Target: N-acetyldiaminobutyrate dehydratase from Hyphomicrobiales.

Target sequence: MACPPSHNTVRVLNSAADCPDLPIVVGSGRAKVVMWPGNGAIHRTFHVIELEQNDKTIDLAHPSDSAYYVAAGSGVIADLVSGERMPLIEGAMVHIDKGDRYRFEATATAGLKLIGGPCPADPQLYAHLAKAGETV

Starting minibinder: MRLSEEEIEEAERYIRSHNAFLFALVRARLRRVRREGDGEAVERTERTIRSHEEYFERQLRRLRQ

Folding the sequences together gives this model.
């Protein structure tokens, strides 16, 4: 489907066949770079993080602010400096200031699905793509 | 570390575009939960939108400081 994106605030991208991996999951889940300049997403770089029950991400910090939308499931975000753990439920928005150290953890049987990322993008997350001659 | 004027303008375009997409996601949820008649989910989603508006405005302010 080649519907032009002219005047809607919601877009659907059907480019799932070749999304780069984002190697931040500890466990059986996965994370992908779904929106990025390589698939036409000018000024947007988004991750989809899908954690299975008991999965977590690696410890993370970025030089820019980040936001994530909780698209499905539930879990926690751990603030690695304060030790605070805050619950995440479907429909919530997570705000992470630049320099915050954090980790996502899926605690429910249904897992945890997040959509978002640092804005602007943190190029260190894509170093594995730069080695292959790609840019993000 | 001081950004140039051009770098600030580019970051602002990124911030606006990125958050427009996130607003679209949460507004789509608001439409869904309204159709389902789930009043608690409607209220939570409205609060989420307001909180994200405050975050977005703070993000823009901090960019120019």
């Amino acid at each position: 489907m080649a519907c032009p994106p002219s005047h809607n605030t919601v877009r659907v991208l059907n480019s799932a066949a070749d999304c780069p991996d984002l190697p931040i999951v500890v466990g059986s889940g996965r994370a992908k770079v779904v929106m990025w300049p390589g698939n036409g997403a000018i000024h947007r770089t988004f991750h989809v993080i899908e954690l299975e029950q008991n999965d977590k991400t690696i410890d993370l910090a970025h030089p820019s602010d980040s936001a994530y939308y909780v698209a499905a499931g539930s879990g926690v975000i751990a603030d690695l400096v304060s030790g605070e753990r805050m619950p995440l439920i479907e429909g919530a928005m997570v705000h992470i200031d630049k320099g915050d150290r954090y980790r996502f953890e899926a605690t429910a049987t249904a897992g945890l699905k997040l959509i978002g990322g640092p804005c602007p993008a943190d190029p260190q997350l894509y170093a594995h793509l730069a080695k292959a001659g790609e840019t993000v | 570390m001081r950004l140039s004027e051009e770098e600030i303008e580019e970051a602002e375009r990124y911030i606006r575009s990125h958050n427009a997409f996130l607003f679209a996601l949460v507004r789509a949820r608001l439409r869904r939960v309204r159709r389902e008649g789930d009043g608690e989910a409607v209220e939570r989603t409205e609060r989420t939108i307001r909180s994200h508006e405050e975050y977005f405005e703070r993000q823009l302010r901090r960019l120019r400081q």

All structures and binding effects here were computed, and none was measured in an experiment.

The Q59->E form of the binder was predicted to grip the target far less tightly than the starting design. Q59, on binder helix 2, had rested against target D65 and hydrogen-bonded to the backbone of target C119. The mutant could not be placed reliably, probably because glutamate brought a negative charge next to an aspartate and gave up the amide's hydrogen-bond donor.

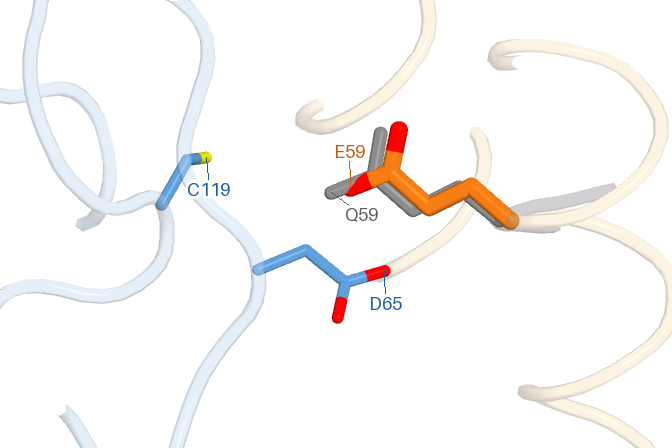
Q59->E beside target D65 and C119, with the old side chain gray, the new one orange and target residues blue. Throughout, dashed lines are the polar contacts of just the one model drawn; only those that persist from model to model count as bonds in the text.

V26->A left the design a much weaker predicted binder. On helix 1, the valine had packed against target Y69 and M93, which alanine hardly reached. Lost hydrophobic packing seemingly outweighed a new hydrogen bond from binder H18 to the backbone of target T45.

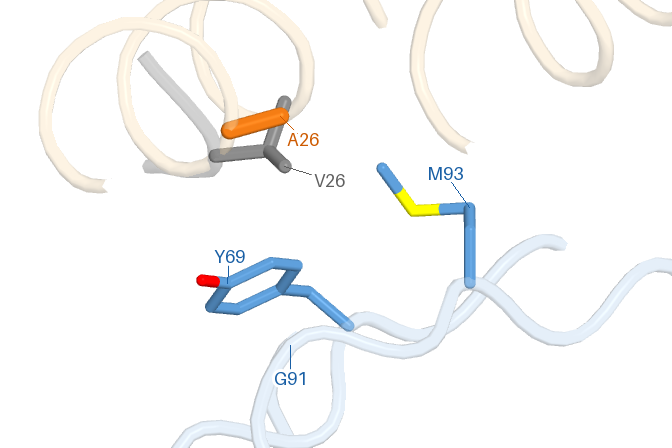
V26->A with target Y69, G91 and M93.

Set against the running best, S17->Y came out far worse in the prediction. The helix 1 serine had touched target H43 and hydrogen-bonded to target R44. Tyrosine lay against both but lost the bond, while binder E10 gained packing with H43. This suggested that a small, well-placed hydroxyl mattered more here than added surface.

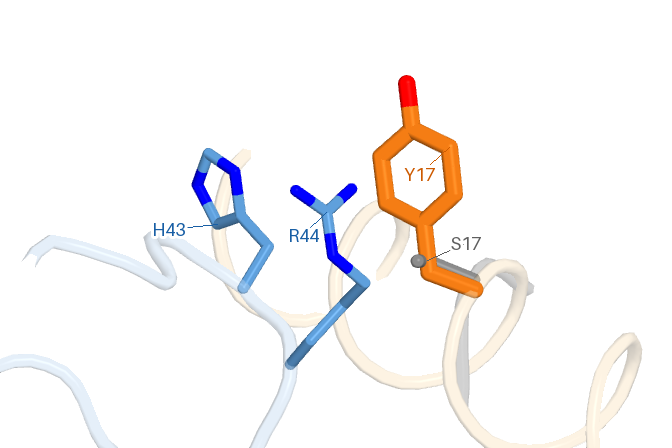
S17->Y with target H43 and R44.

What R47->A + Q59->E produced was much weaker predicted binding. Binder R47, on helix 2, had no lasting contact with the target, and the mutant had no dependable bound position. Q59->E had been very damaging alone, so the effect of removing the arginine could not be read.

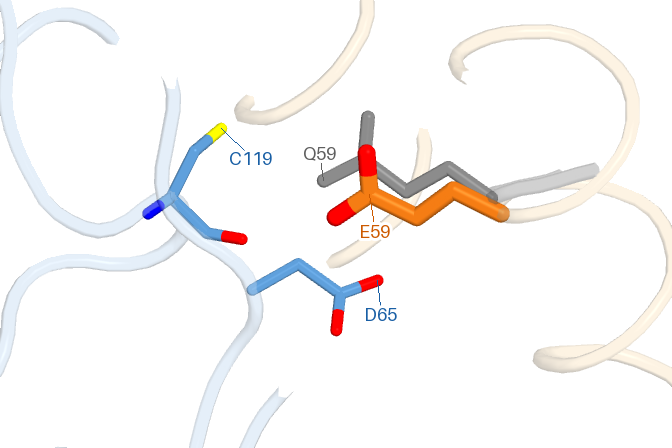
Q59->E near target D65 and C119, with the mutant laid onto the earlier design's pose.

As modelled, H18->Y rendered the binder far less sticky toward the target. The helix 1 histidine had nestled against target F46 and C119, and no convincing complex emerged with tyrosine. The longer side chain may not have fitted that space.

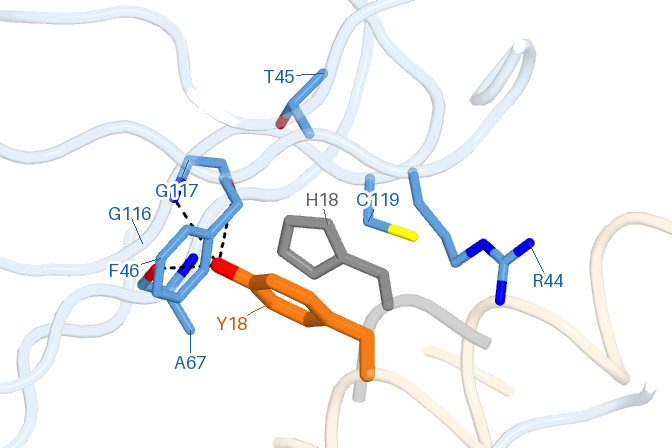
H18->Y among target residues including F46, G116 and C119.

The L22->P mutant was expected to bind far less tightly than the running best. L22 had covered a hydrophobic patch of target F46, A67 and M93, and the mutant's placement was uncertain. Proline probably cost that packing and also distorted helix 1, since it has no backbone NH for the helical hydrogen bond.

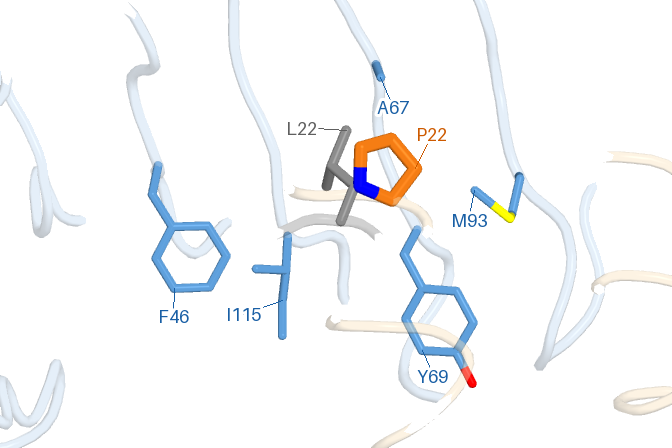
L22->P with target F46, A67, Y69, M93 and I115.

The L25->M + Q59->E form had a far looser predicted grip. L25, on helix 1, had sat against target Y69 and I115, and the mutant settled into no clear binding mode. Q59->E could have accounted for the loss by itself, leaving methionine at position 25 an open question.

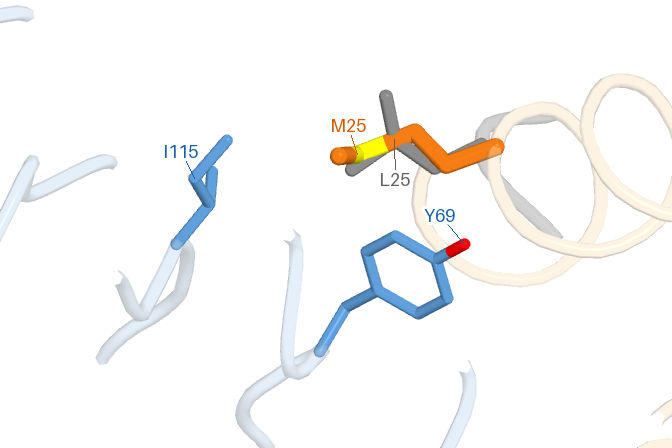
L25->M with target Y69 and I115.

Y14->F + R44->V left a much weaker binder in the computation. On helix 1, Y14 had contacted target H43, R44, C119 and P120 and hydrogen-bonded to target T45. The binder's own R44, on helix 2, had only grazed target I89. Phenylalanine removed a hydroxyl and valine generally suits helices poorly, but with no trustworthy complex and neither swap tried alone, the cause stayed unresolved.

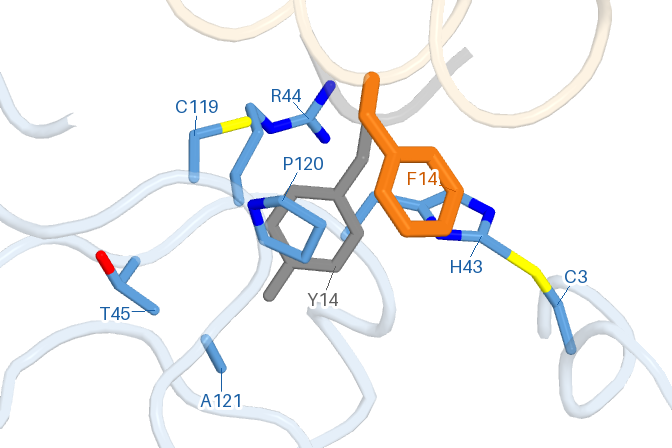
Y14->F among target residues including H43, R44, T45, C119 and P120.

Compared with the running best, still the starting design, R44->F was predicted to be better. Where the binder's arginine had merely brushed target I89, phenylalanine packed against target I89, G91 and A92, and binder T48 gained a hydrogen bond to the G91 backbone. An aromatic ring apparently suited this largely nonpolar patch better than a flexible, charged chain. This mutant became the running best.

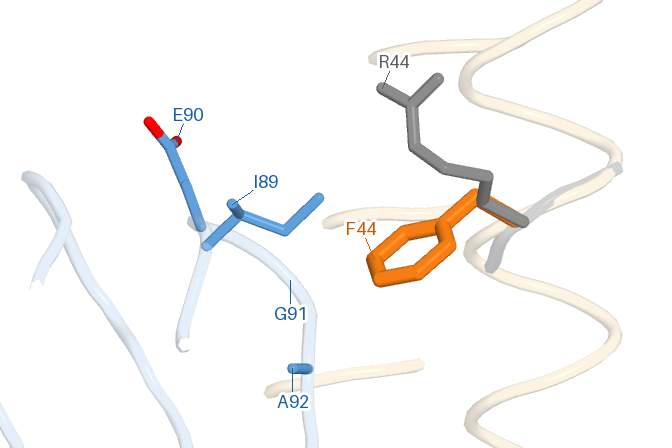
Binder R44->F with target I89, E90, G91 and A92.

What R29->F produced on this new background was far weaker computed binding. The helix 1 arginine had lain along target E90 and G91 and formed a salt bridge with E90. The mutant could not be positioned with confidence, plausibly because phenylalanine offered that acid no partner.

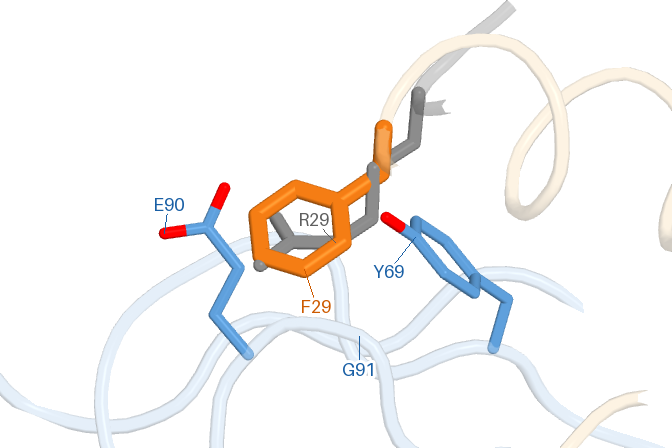
R29->F with target Y69, E90 and G91.

In the model, L22->R + R62->E made the binder much less sticky toward the target. In the running best, L22 had touched target A67 and M93, while R62 on helix 2 had formed salt bridges with target D65 and D97. The mutant had no reliable bound arrangement. Either a charge in the hydrophobic patch or an acid facing two aspartates could have been responsible.

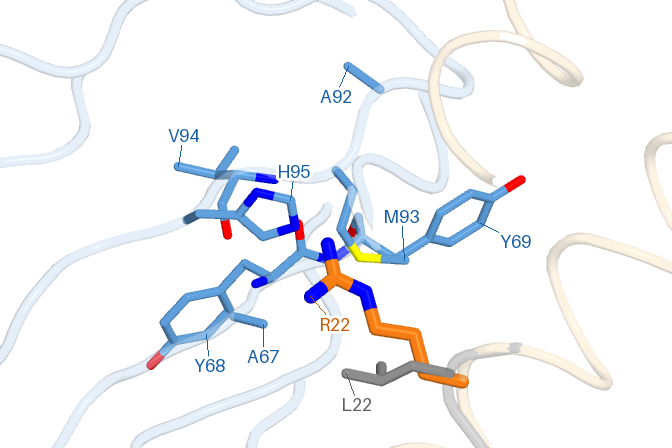
L22->R near target residues including A67, Y69 and M93, with the mutant laid onto the earlier design's pose.

The Y14->E mutant was expected to bind about as well as the running best. Tyrosine had leaned on target H43, R44 and P120. Glutamate packed against target I42, H43 and R44, hydrogen-bonded to their backbones and made a salt bridge with that arginine. Binder H18 also reached target R44, while binder I15 lost touch with target C119. The new polar contacts may only have offset lost packing and the cost of shedding water, and the swap was not kept.

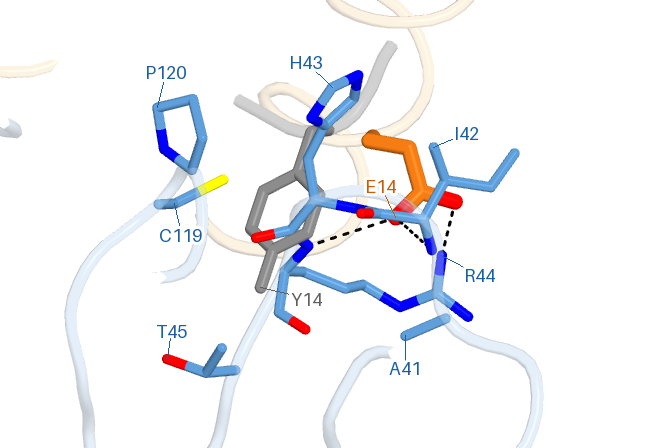
Y14->E among target residues including I42, H43, R44 and P120.

The H18->A form was predicted to grip the target less tightly. Alanine kept the contact with target C119 but lost the one with target F46. Together with the earlier tyrosine mutant, this suggested a space that histidine filled well, with alanine too small and tyrosine too large.

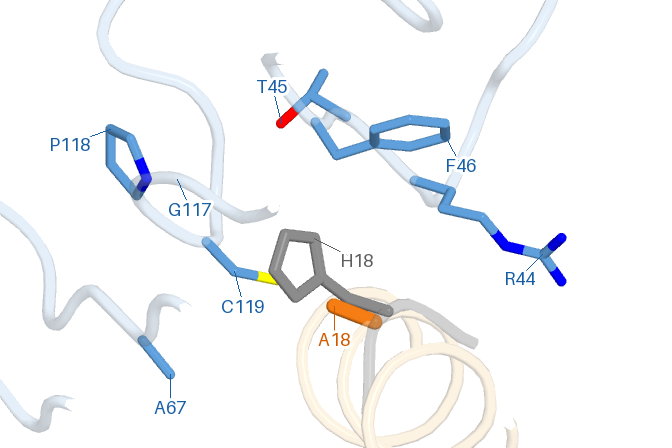
H18->A among target residues including F46 and C119.

Y14->A + A24->E left the design a stronger predicted binder. Both sites were on helix 1. Position 14 went from packing against target H43, R44 and P120 to skimming target H43 and C119, while position 24 went from no steady contact to a faint one with target T9. These contacts did not explain the gain, and neither swap was tested alone. Both were carried forward with F44 as the running best.

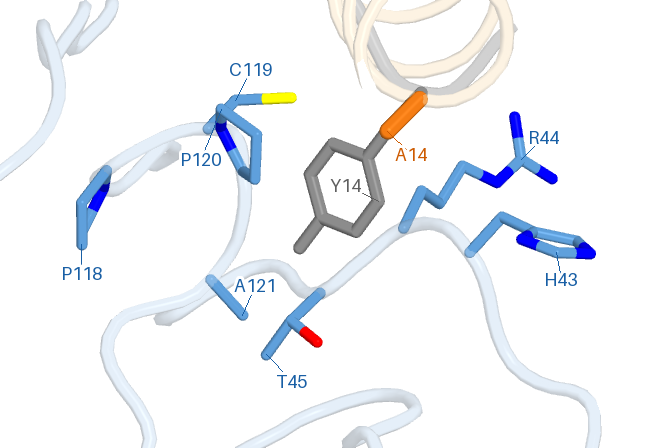
Y14->A among target residues including H43, R44, C119 and P120.

Against that running best, R29->F + Y55->A was computed to be far worse. F29 stayed against target E90 and G91, without the salt bridge. On helix 2, Y55 had covered target D65, A67 and H95 and hydrogen-bonded to the backbone of target S66, whereas alanine retained only H95. Binder L22, L25 and F44 lost contact with target M93, I115 and G91 respectively, although binder E10, H18 and F23 gained packing. The damage could not be divided between the swaps.

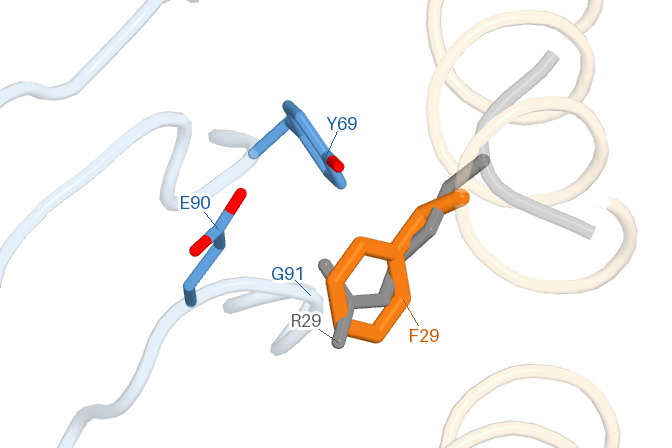
R29->F from the double mutant, with target Y69, E90 and G91.

What R29->F produced alone on the same running best was much weaker predicted binding. The ring still met target E90 and G91, but the salt bridge was gone. Binder L22 also slipped off target F46, and binder F44 and T48 lost their respective packing and hydrogen bond with target G91. Bulk seemed unable to replace the charge pair, which may also have steadied nearby contacts.

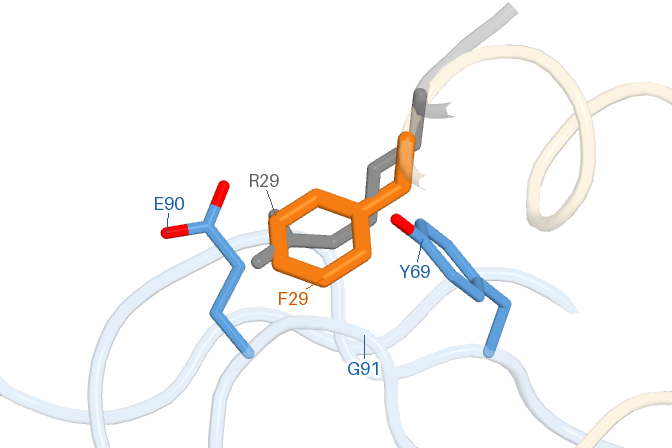
R29->F as a single swap, with target Y69, E90 and G91.

Applied to the running best, Q59->E rendered the modelled binder far less sticky toward the target. The hydrogen bond to the backbone of target C119 disappeared, and the glutamate sat close to the negative charge of target D65. This supported repulsion and a lost bond as the likely trouble in the earlier mutants carrying this swap.

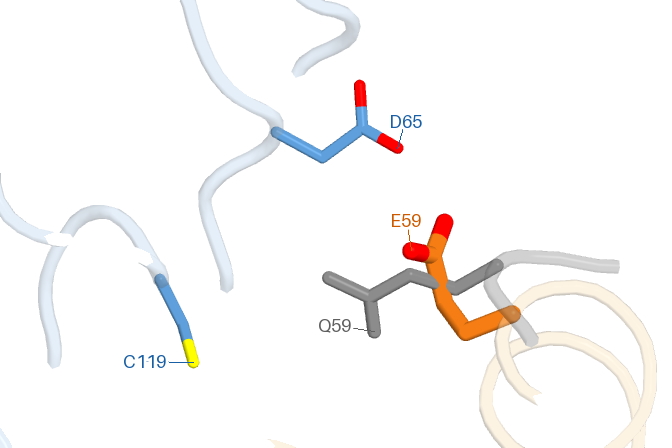
Q59->E with target D65 and C119.

The T48->V mutant was expected to bind about as well as the running best. On helix 2, the similarly shaped valine preserved threonine's packing against target A92 and M93 but lost the hydrogen bond to the backbone of target G91. Binder R13 also came near target R44, another positive charge. Shape appeared to matter more than the hydroxyl at position 48, and the swap was not kept.

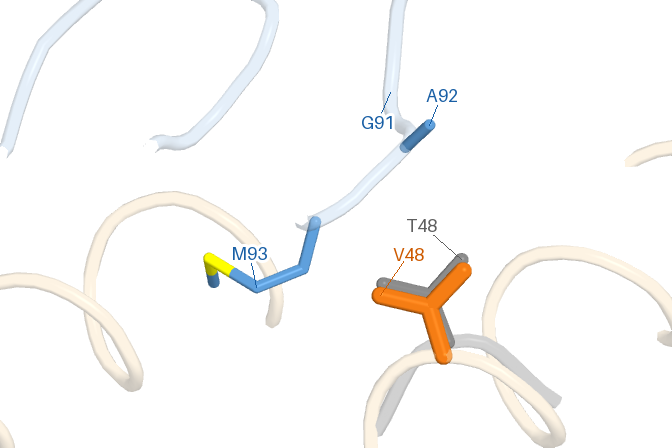
T48->V with target G91, A92 and M93.

The best design overall carried Y14->A + A24->E + R44->F. It was predicted to bind far better than the starting design, and its interface was modelled with confidence.

Final sequence: MRLSEEEIEEAERAIRSHNAFLFELVRARLRRVRREGDGEAVEFTERTIRSHEEYFERQLRRLRQ

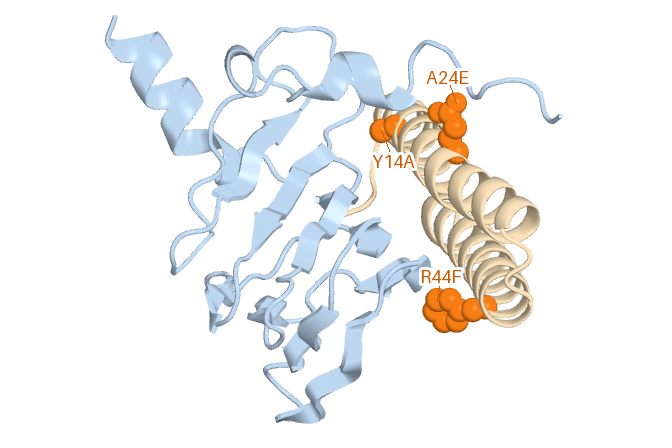
The whole final complex, with the target pale blue, the binder pale orange and the side chains from Y14->A + A24->E + R44->F as orange spheres.

Taken together, the predictions favored a hydrophobic center on an unbroken helix 1, with binder F21, L22, L25 and V26 covering target F46, A67, Y69, M93 and I115. Beside it, they preferred a small hydrogen-bonding residue at binder position 17, facing target R44, and histidine at position 18. On helix 2 they favored an aromatic ring at position 44 over target I89, G91 and A92, and accepted threonine or valine at 48. Binder H52 and Y55 both lay against target H95, although neither was changed alone.

Around that center, the predictions favored partners for the target's acids: binder R29 for target E90 and, less certainly, binder R62 for target D65 and D97, with a neutral amide at binder position 59 bonding to the backbone of target C119. Binder position 14 did not need a large side chain, and extra polar contacts there brought no predicted gain. The changes they disfavored were an acid at 59, loss of the charge at 29, tyrosine at 17 or 18, alanine at 18 or 26, and proline, or probably a charge, at 22.